Mutating a minibinder against Rap1a

The target is a Rap1a immunity protein domain-containing protein from Comamonadaceae.

Target sequence: MRFAMKIICTAAIAACSVAHSADSAGKYYHGGGVGSVECPEFVNSISQAKTYGFGTPGYVNAMHGYTMFVSGFQSAYNMLTPNTCEIFPAVSSNQALSWVENYCRKNPLAKFATGVAALAMSLHSQRLQSCPR

Starting binder: SRREEEERIFAFFYFVLSGDMSEDFLKRVFKNKRLIRAMIDFLANEEAMDELVAMIKNYGLRKSFRDFKSAYEYYSDDPELKRDFDRLMRRLE

Predicted complex (target, then binder):
């Protein structure tokens, strides 16, 4: 499926910048937000956020940039990937962050954005392809 | 819904401005006419424009937006979105 390789580069732009950037046109536009945060930093941040209590306003506020990035990735994936209404049809923001936390603990050389792309790749075959009425 | 669409486009802007963008990704974004129209429609709403300006300021994304706008101008001739991006840049000054 050629589509899966394009999805990785299109939907996971931060991951392509880290892992496979030489495969494209070679130019990169460095962002200023959480997209380049490395996995150890994300793990530390979410661990600190949990001291407020999981799901509390303090936790939500501490994680806001990361949840916004996941939502933006989701929007981009859904808009740019053929036959895709929803890549995360049964995944809450908190579930996505927890999944990426586990990914990052296993992959300390990766970036947070790589983890988000990995989540999408793991769910691609189960995506909602057509939007309900 | 229109509100859900605006939330998706707002989040889309955060994603592209907060991450590292490859040239190939940006070319795909600028080739997608439905996405370009969605961005134009989003920026035509003054409340949405205000929220985007605030987000760019709050997260320190001015350079990222300047780079995104420059890439758009290099790969596209659509004057409608360019006019909106010029207006947004002035609001960030």
């Amino acid at each position: 499926m050629r589509f899966a390789m394009k999805i990785i580069c299109t939907a996971a732009i931060a991951a392509c910048s880290v892992a496979h950037s030489a495969d494209s046109a070679g130019k990169y536009y460095h962002g200023g937000g959480v997209g380049s945060v490395e996995c150890p930093e994300f793990v530390n941040s979410i661990s600190q956020a949990k001291t407020y209590g999981f799901g509390t306003p303090g936790y939500v506020n501490a994680m806001h940039g990361y949840t916004m990035f996941v939502s933006g990735f989701q929007s981009a994936y859904n808009m740019l990937t053929p036959n895709t209404c929803e890549i995360f049809p049964a995944v809450s923001s908190n579930q996505a962050l927890s999944w990426v936390e586990n990914y990052c603990r296993k992959n300390p050389l990766a970036k947070f954005a790589t983890g988000v792309a990995a989540l999408a790749m793991s769910l691609h075959s189960q995506r909602l392809q057509s939007c309900p009425r | 819904s229109r509100r859900e669409e605006e939330e998706r486009i707002f989040a889309f802007f955060y994603f592209v401005l907060s991450g590292d963008m490859s040239e190939d990704f940006l070319k795909r974004v600028f080739k997608n006419k439905r996405l370009i129209r969605a961005m134009i429609d989003f920026l035509a709403n003054e409340e949405a424009m205000d929220e985007l300006v605030a987000m760019i300021k709050n997260y320190g994304l001015r350079k990222s937006f300047r780079d995104f706008k420059s890439a758009y101008e290099y790969y596209s001739d659509d004057p409608e979105l360019k006019r909106d991006f010029d207006r947004l840049m002035r609001r960030l000054e």

All structures and binding outcomes here are computed predictions, not measurements.

1. The first mutant changes binder Glu23 to Leu, Phe25 to Gln, Tyr59 to Glu and Leu61 to Phe. Glu23 makes a backbone hydrogen bond with target Lys27, Phe25 rests against target Ile13 and Leu80, Tyr59 hydrogen-bonds to target His64, and Leu61 meets target Gly32. The mutant is predicted to bind much more weakly and cannot be placed reliably. Putting polar Gln on a hydrophobic patch may contribute.

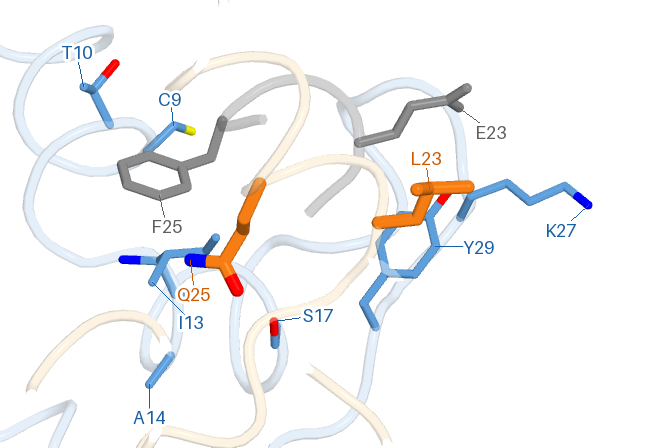
Phe25 to Gln and Glu23 to Leu, overlaid near target Ile13 and Lys27, with old side chains gray, new ones orange and target residues blue. Only one of the repeated predictions is pictured each time, with dashes for its possible hydrogen bonds; the text goes by what most predictions agree on, which may be fewer bonds.

2. Next come Asp20 to Glu, Ser22 to Ala, Asn32 to Ser and Tyr59 to Glu. Asp20 hydrogen-bonds to target His30 and Gly31 and forms a salt bridge with target Lys111. The other three touch target Tyr28, Leu80 and His64, respectively. The calculation strongly disfavors this mutant and finds no dependable pose. Glu keeps Asp's charge, but its extra carbon may misalign that polar network.

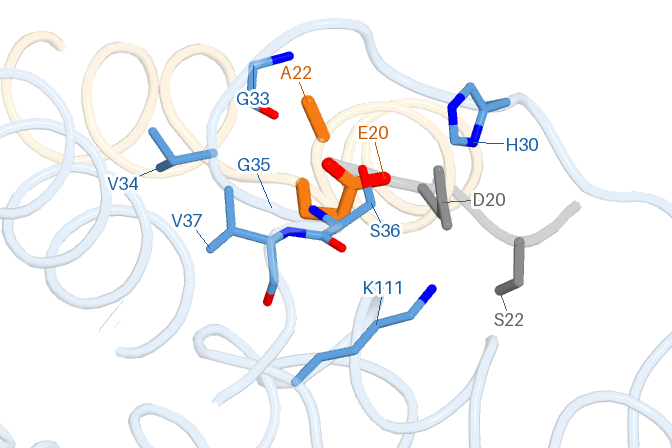
Asp20 to Glu and Ser22 to Ala, overlaid near target His30, Ser36 and Lys111.

3. This mutant pairs Leu61 to Tyr with Tyr72 to Ala. Leu61 lies against target Gly32, while Tyr72 has no lasting contact. Predicted binding is much tighter, and this becomes the parent sequence. Tyr61 only grazes target Gly33, but binder Ser18 gains a backbone hydrogen bond to target Val34, Asn32 bonds to target Met79's backbone, and Leu35 reaches target Leu80, though a few other contacts go. The benefit may be indirect, and neither mutation can be credited alone.

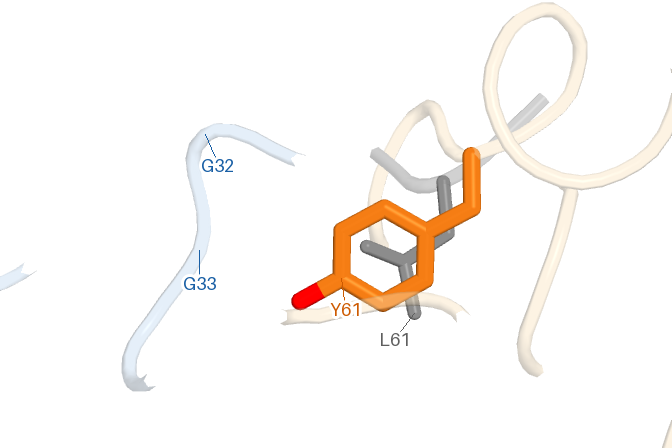
Leu61 to Tyr beside target Gly32 and Gly33.

4. Met21 to Pro comes with Tyr61 to Leu, a reversion. Met21 lies against target Tyr29 and pairs with its backbone, while Tyr61 brushes target Gly33. By the model, the mutant is far less likely to bind. The binder shifts, Pro21 loses contact, Leu61 returns to target Gly32, and backbone bonds from Ser18 and Gly19 break. Proline has no amide hydrogen, so it probably disrupts the strand pairing.

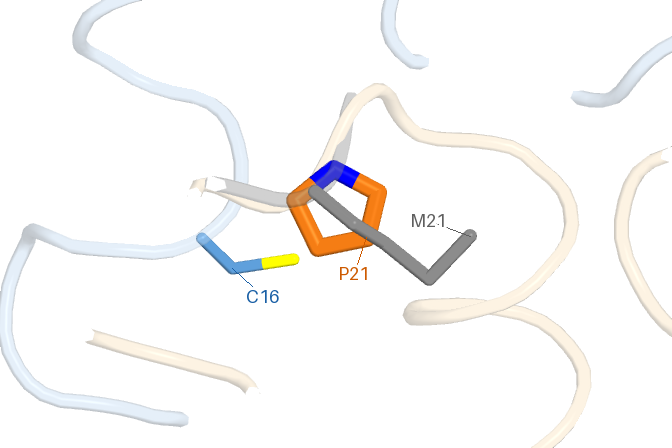
Met21 to Pro, overlaid near target Cys16.

5. Now take Ser22 to Tyr, Arg28 to Leu, Leu35 to Thr and Tyr61 to Thr. Ser22 skims target Ser17, Lys27 and Tyr28, Arg28 meets target Ile13, Leu35 covers target Met79 and Leu80, and Tyr61 grazes target Gly33. The mutant is strongly disfavored by the calculation. In a shifted pose, Tyr22 and Thr61 touch nothing steadily, Leu28 meets target Thr10, and Thr35 keeps only target Met79. Tyr may be too bulky at 22, and Thr too small and polar at 35.

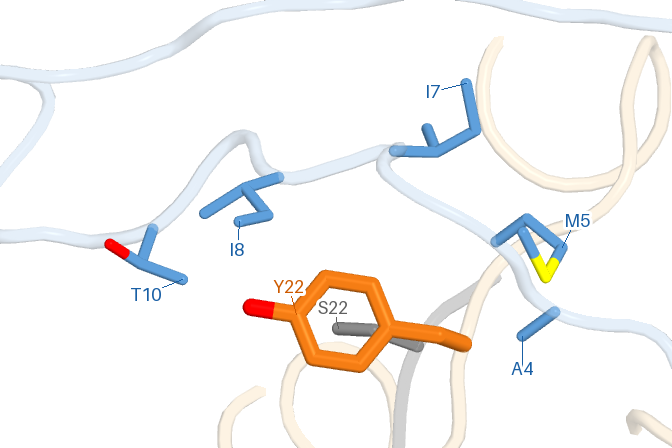
Ser22 to Tyr, overlaid near target Ile7, Ile8 and Thr10.

6. The mutations are Ile9 to Leu, Leu26 to Glu, Val29 to Ala and Arg34 to Ser. Ile9 sits on target Met79 and Leu26 on target Tyr29. Val29 lightly touches target Leu80, as Arg34 does target Asn78 and Met79. Much weaker binding is predicted. The pose moves and only Ala29 of the four retains any contact. Charged Glu plausibly makes a poor partner for the tyrosine ring that Leu26 covered.

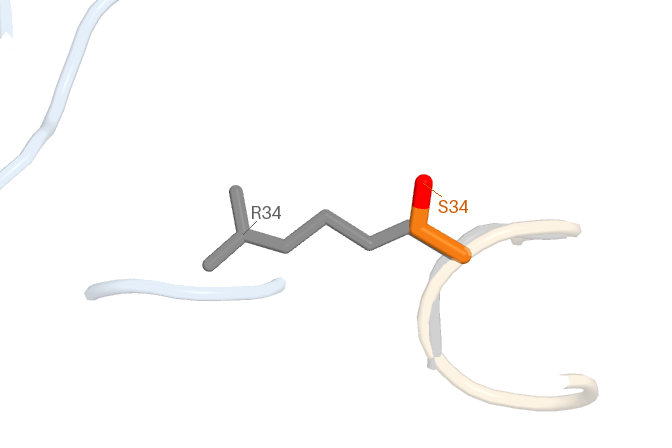
Arg34 to Ser, overlaid, with no target residue close enough to draw.

7. Here we have Ile9 to Phe, Phe12 to Leu, Ser18 to Leu and Ser22 to Thr. Ile9 and Phe12 share target Met79, Phe12 also meets target Ala76, Ser18 bonds to the backbone of target Gly33, Val34 and Gly35, and Ser22 skims target Tyr28. The model makes binding far less likely and settles on no clear pose. Leu18 may crowd a spot where the two backbones must approach closely.

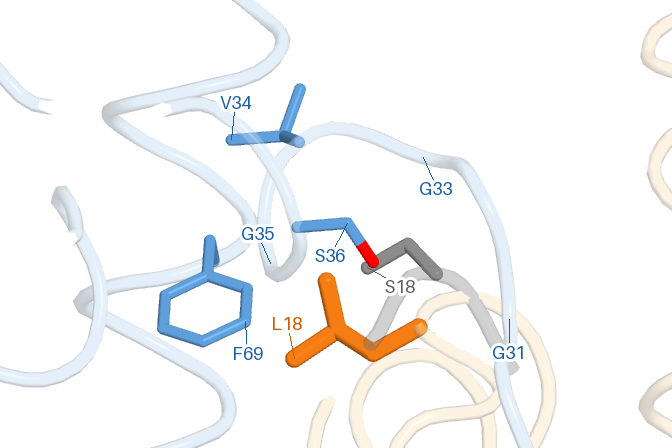
Ser18 to Leu, overlaid near target Gly33, Val34 and Gly35.

8. This mutant combines Arg8 to Met, Phe15 to Tyr, Asp20 to Val and Met21 to Tyr. Arg8's backbone bonds to target Ser75, and Phe15 nestles among target Phe69, Gly72, Phe73 and Ala76. Asp20 engages target His30, Gly31, Ser36 and Lys111, while Met21 pairs with target Tyr29. It is predicted to bind much more weakly. Met8 and Tyr15 keep the old contacts, but Val20 forfeits the hydrogen bonds and salt bridge, and Tyr21 loses the pairing. That points toward the strand as the likely problem.

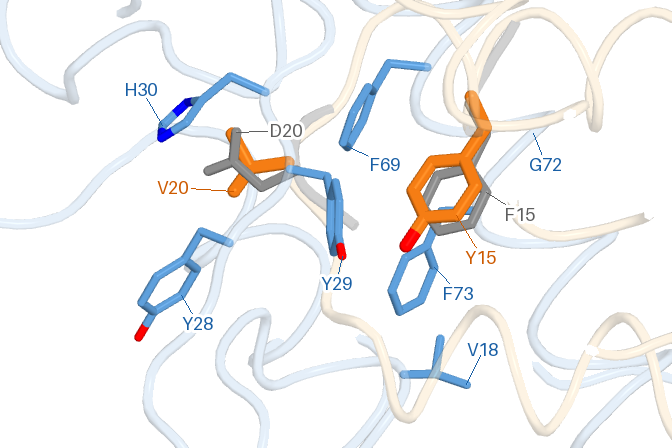
Asp20 to Val and Phe15 to Tyr, with target His30, Phe69 and Phe73.

9. Consider Glu6 to Asn, Asn32 to Ser, Leu88 to Val and Glu93 to Ser. Only Asn32 has steady contacts, bonding to target Met79's backbone and resting on target Leu80. The calculation favors this mutant, which becomes the parent sequence. Ser32 just brushes those two residues and the other three stay off the target, so the contacts do not explain the gain. Asn32's hydrogen bond appears dispensable.

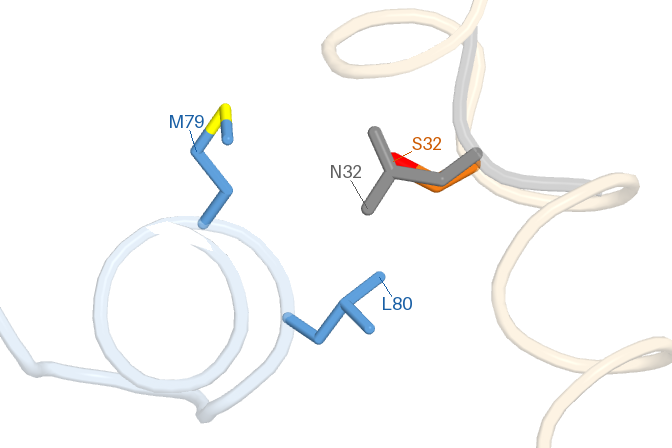
Asn32 to Ser beside target Met79 and Leu80.

10. Arg34 to Lys is paired with Asp84 to Leu. Arg34 leans on target Met79, and Asp84 is outside the interface. Predicted binding is about the same, so the parent sequence stays. Lys34 keeps the contact and Leu84 makes none. Either long side chain can presumably lay its carbons against the methionine.

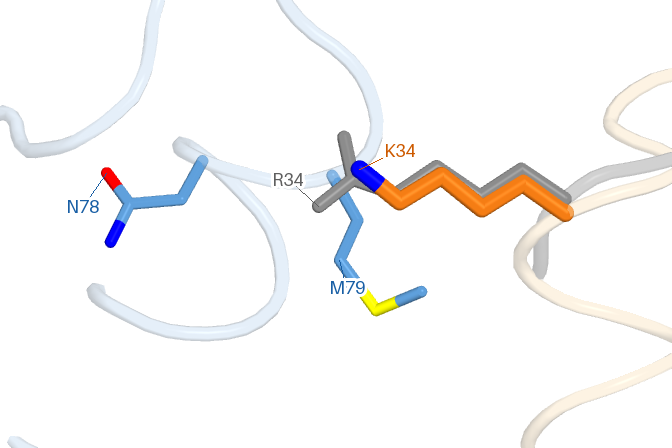
Arg34 to Lys beside target Asn78 and Met79.

11. Next are Ala11 to Lys, Glu23 to Met, Arg34 to Lys and Tyr61 to Phe. Ala11 faces target Ser71, Glu23 pairs with target Lys27, Arg34 meets target Met79, and Tyr61 grazes target Gly31 and Gly33. This mutant is much less likely to bind, by the model. The binder shifts, with Lys11 also reaching target Met68, Phe61 settling on target Gly33, and Met23 and Lys34 detaching. Since Lys34 was tolerated in mutant 10, crowding at 11 or lost pairing at 23 is a likelier cause.

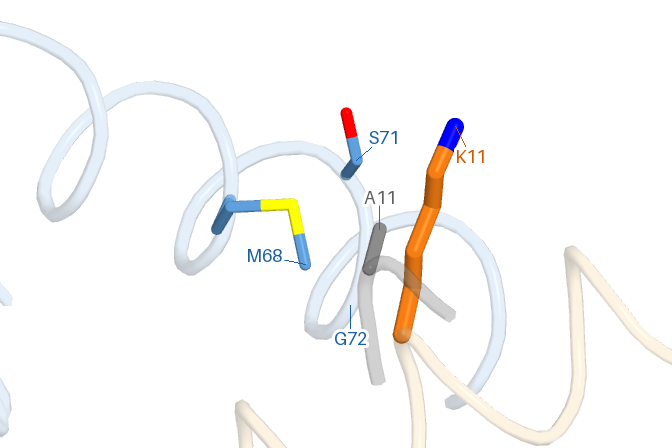
Ala11 to Lys near target Met68, Ser71 and Gly72.

12. This mutant carries Phe10 to Ile, Phe12 to Val, Asp20 to Tyr and Glu23 to Gln. The phenylalanines cover target Met68 and Ala76, respectively, Asp20 holds its polar network, and Glu23 pairs with target Lys27. Weaker binding is predicted. In the altered pose, Val12 meets target Ser75 and Ala76, Ile10 and Gln23 lose contact, and Tyr20 merely brushes target Ser17 and Val18. Again, position 20 seems to need a short acidic side chain.

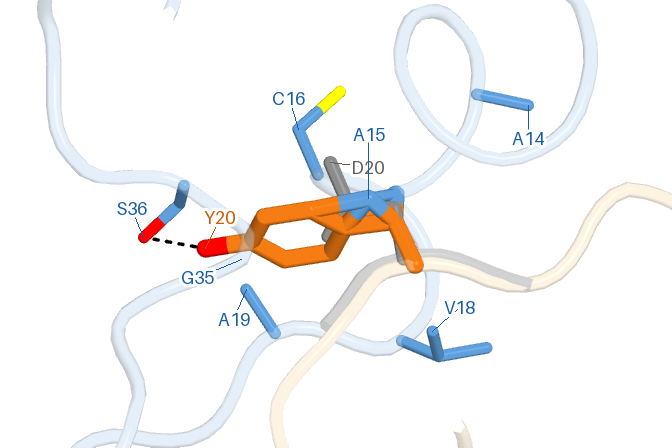
Asp20 to Tyr, overlaid near target Val18, Gly35 and Ser36.

13. Now come Phe12 to Val, Leu17 to Asn, Phe25 to Asn and Ser64 to Thr. Phe12 sits on target Ala76, and Phe25 on target Ala14, Ser17 and Leu80. Leu17 and Ser64 both skim target Gly31. The calculation weighs heavily against the mutant and gives no trustworthy pose. As in mutant 1, a polar replacement for Phe25 may cost hydrophobic packing, possibly within the binder too.

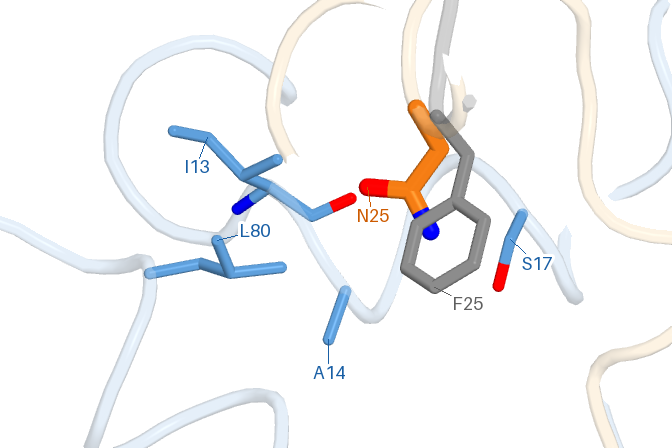
Phe25 to Asn, overlaid near target Ile13, Ala14, Ser17 and Leu80.

14. The mutations are Arg8 to Asp, Phe10 to Thr, Ser32 to Ile and Arg34 to Gln. Arg8's backbone bonds to target Ser75, Phe10 covers target Met68, and Ser32 and Arg34 border target Met79. Binding is predicted to be far weaker, with the placement uncertain. Thr10, like Ile10 earlier, may be too short to reach the methionine.

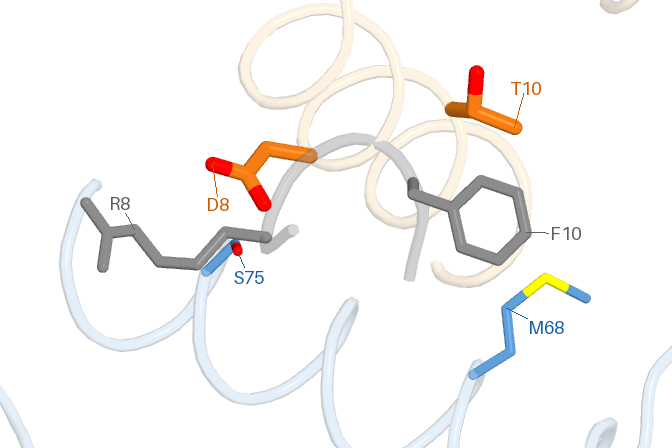
Arg8 to Asp and Phe10 to Thr near target Met68 and Ser75.

15. Take Met21 to Ile, Asp24 to Ile, Val29 to Ile and Ser64 to Asn. Met21 pairs with target Tyr29, Asp24 has no steady partner, Val29 grazes target Leu80, and Ser64 grazes target His30 and Gly31. The mutant is strongly disfavored by the calculation. The pose shifts, all four new residues make only glancing contacts, and Gly19 and Asp20 lose bonds to target Gly31 and His30. Flexible Met may suit position 21 better than Ile, Tyr or Pro.

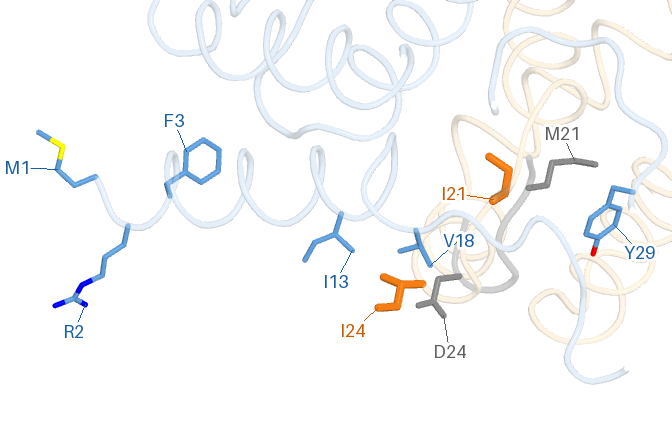
Met21 to Ile and Asp24 to Ile, with target Ile13, Val18 and Tyr29.

16. This mutant has Glu7 to Arg, Asp24 to Val, Arg34 to Lys and Tyr59 to Glu. Glu7 and Asp24 lack steady contacts, Arg34 leans on target Met79, and Tyr59 brushes target His64. It is predicted to bind more tightly and becomes the parent sequence. Of the four, only Lys34 touches the target, still at Met79. Binder Tyr61 now rests on target Gly33, while Tyr14 leaves target Phe69. These small changes do not clearly explain the gain, but they suggest Glu59 alone does not account for mutants 1 and 2.

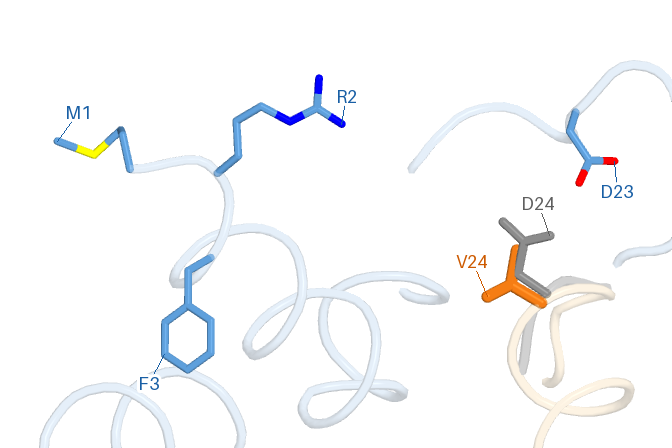
Asp24 to Val near target Met1, Arg2, Phe3 and Asp23.

The best design overall is mutant 16, which also carries the mutations of mutants 3 and 9. It is predicted to bind much more tightly than the starting binder, with a confidently modelled interface.

Final binder: SRREENRRIFAFFYFVLSGDMSEVFLKRVFKSKKLIRAMIDFLANEEAMDELVAMIKNEGYRKSFRDFKSAAEYYSDDPELKRDFDRVMRRLS

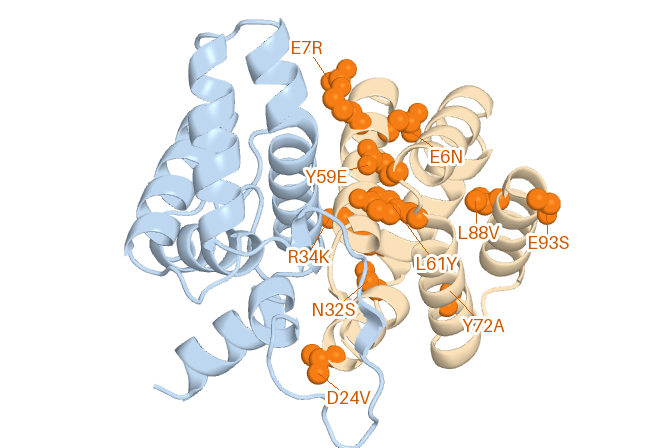
The final complex, with the target pale blue, the binder pale orange and side chains that differ from the start as orange spheres.

The predictions favor a binder whose residues 18 to 23 hydrogen-bond along the backbone of target Lys27 to Gly35. That stretch appears to want small Ser18 and Gly19, Asp20 for target His30, Ser36 and Lys111, and Met21 against target Tyr29, which binder Leu26 also covers. Tyr61 sits alongside, on target Gly33.

They also favor a hydrophobic first helix, with Phe10 and Tyr14 on target Met68, Phe15 among target Phe69, Gly72 and Phe73, Phe12 on target Ala76, and small Ala11 facing target Ser71. Binder Ile9, Lys34 and Leu35 supply nonpolar surface for target Met79.

The modelled results argue against proline in the strand, replacing Asp20, added bulk at 11, 18 or 22, smaller residues at 10 or 12, and polar ones at 25 or 26. Every mutant changes several residues, so these preferences are inferences. The predicted gains all come from mutations at the edge of the interface or outside it, with the core left intact.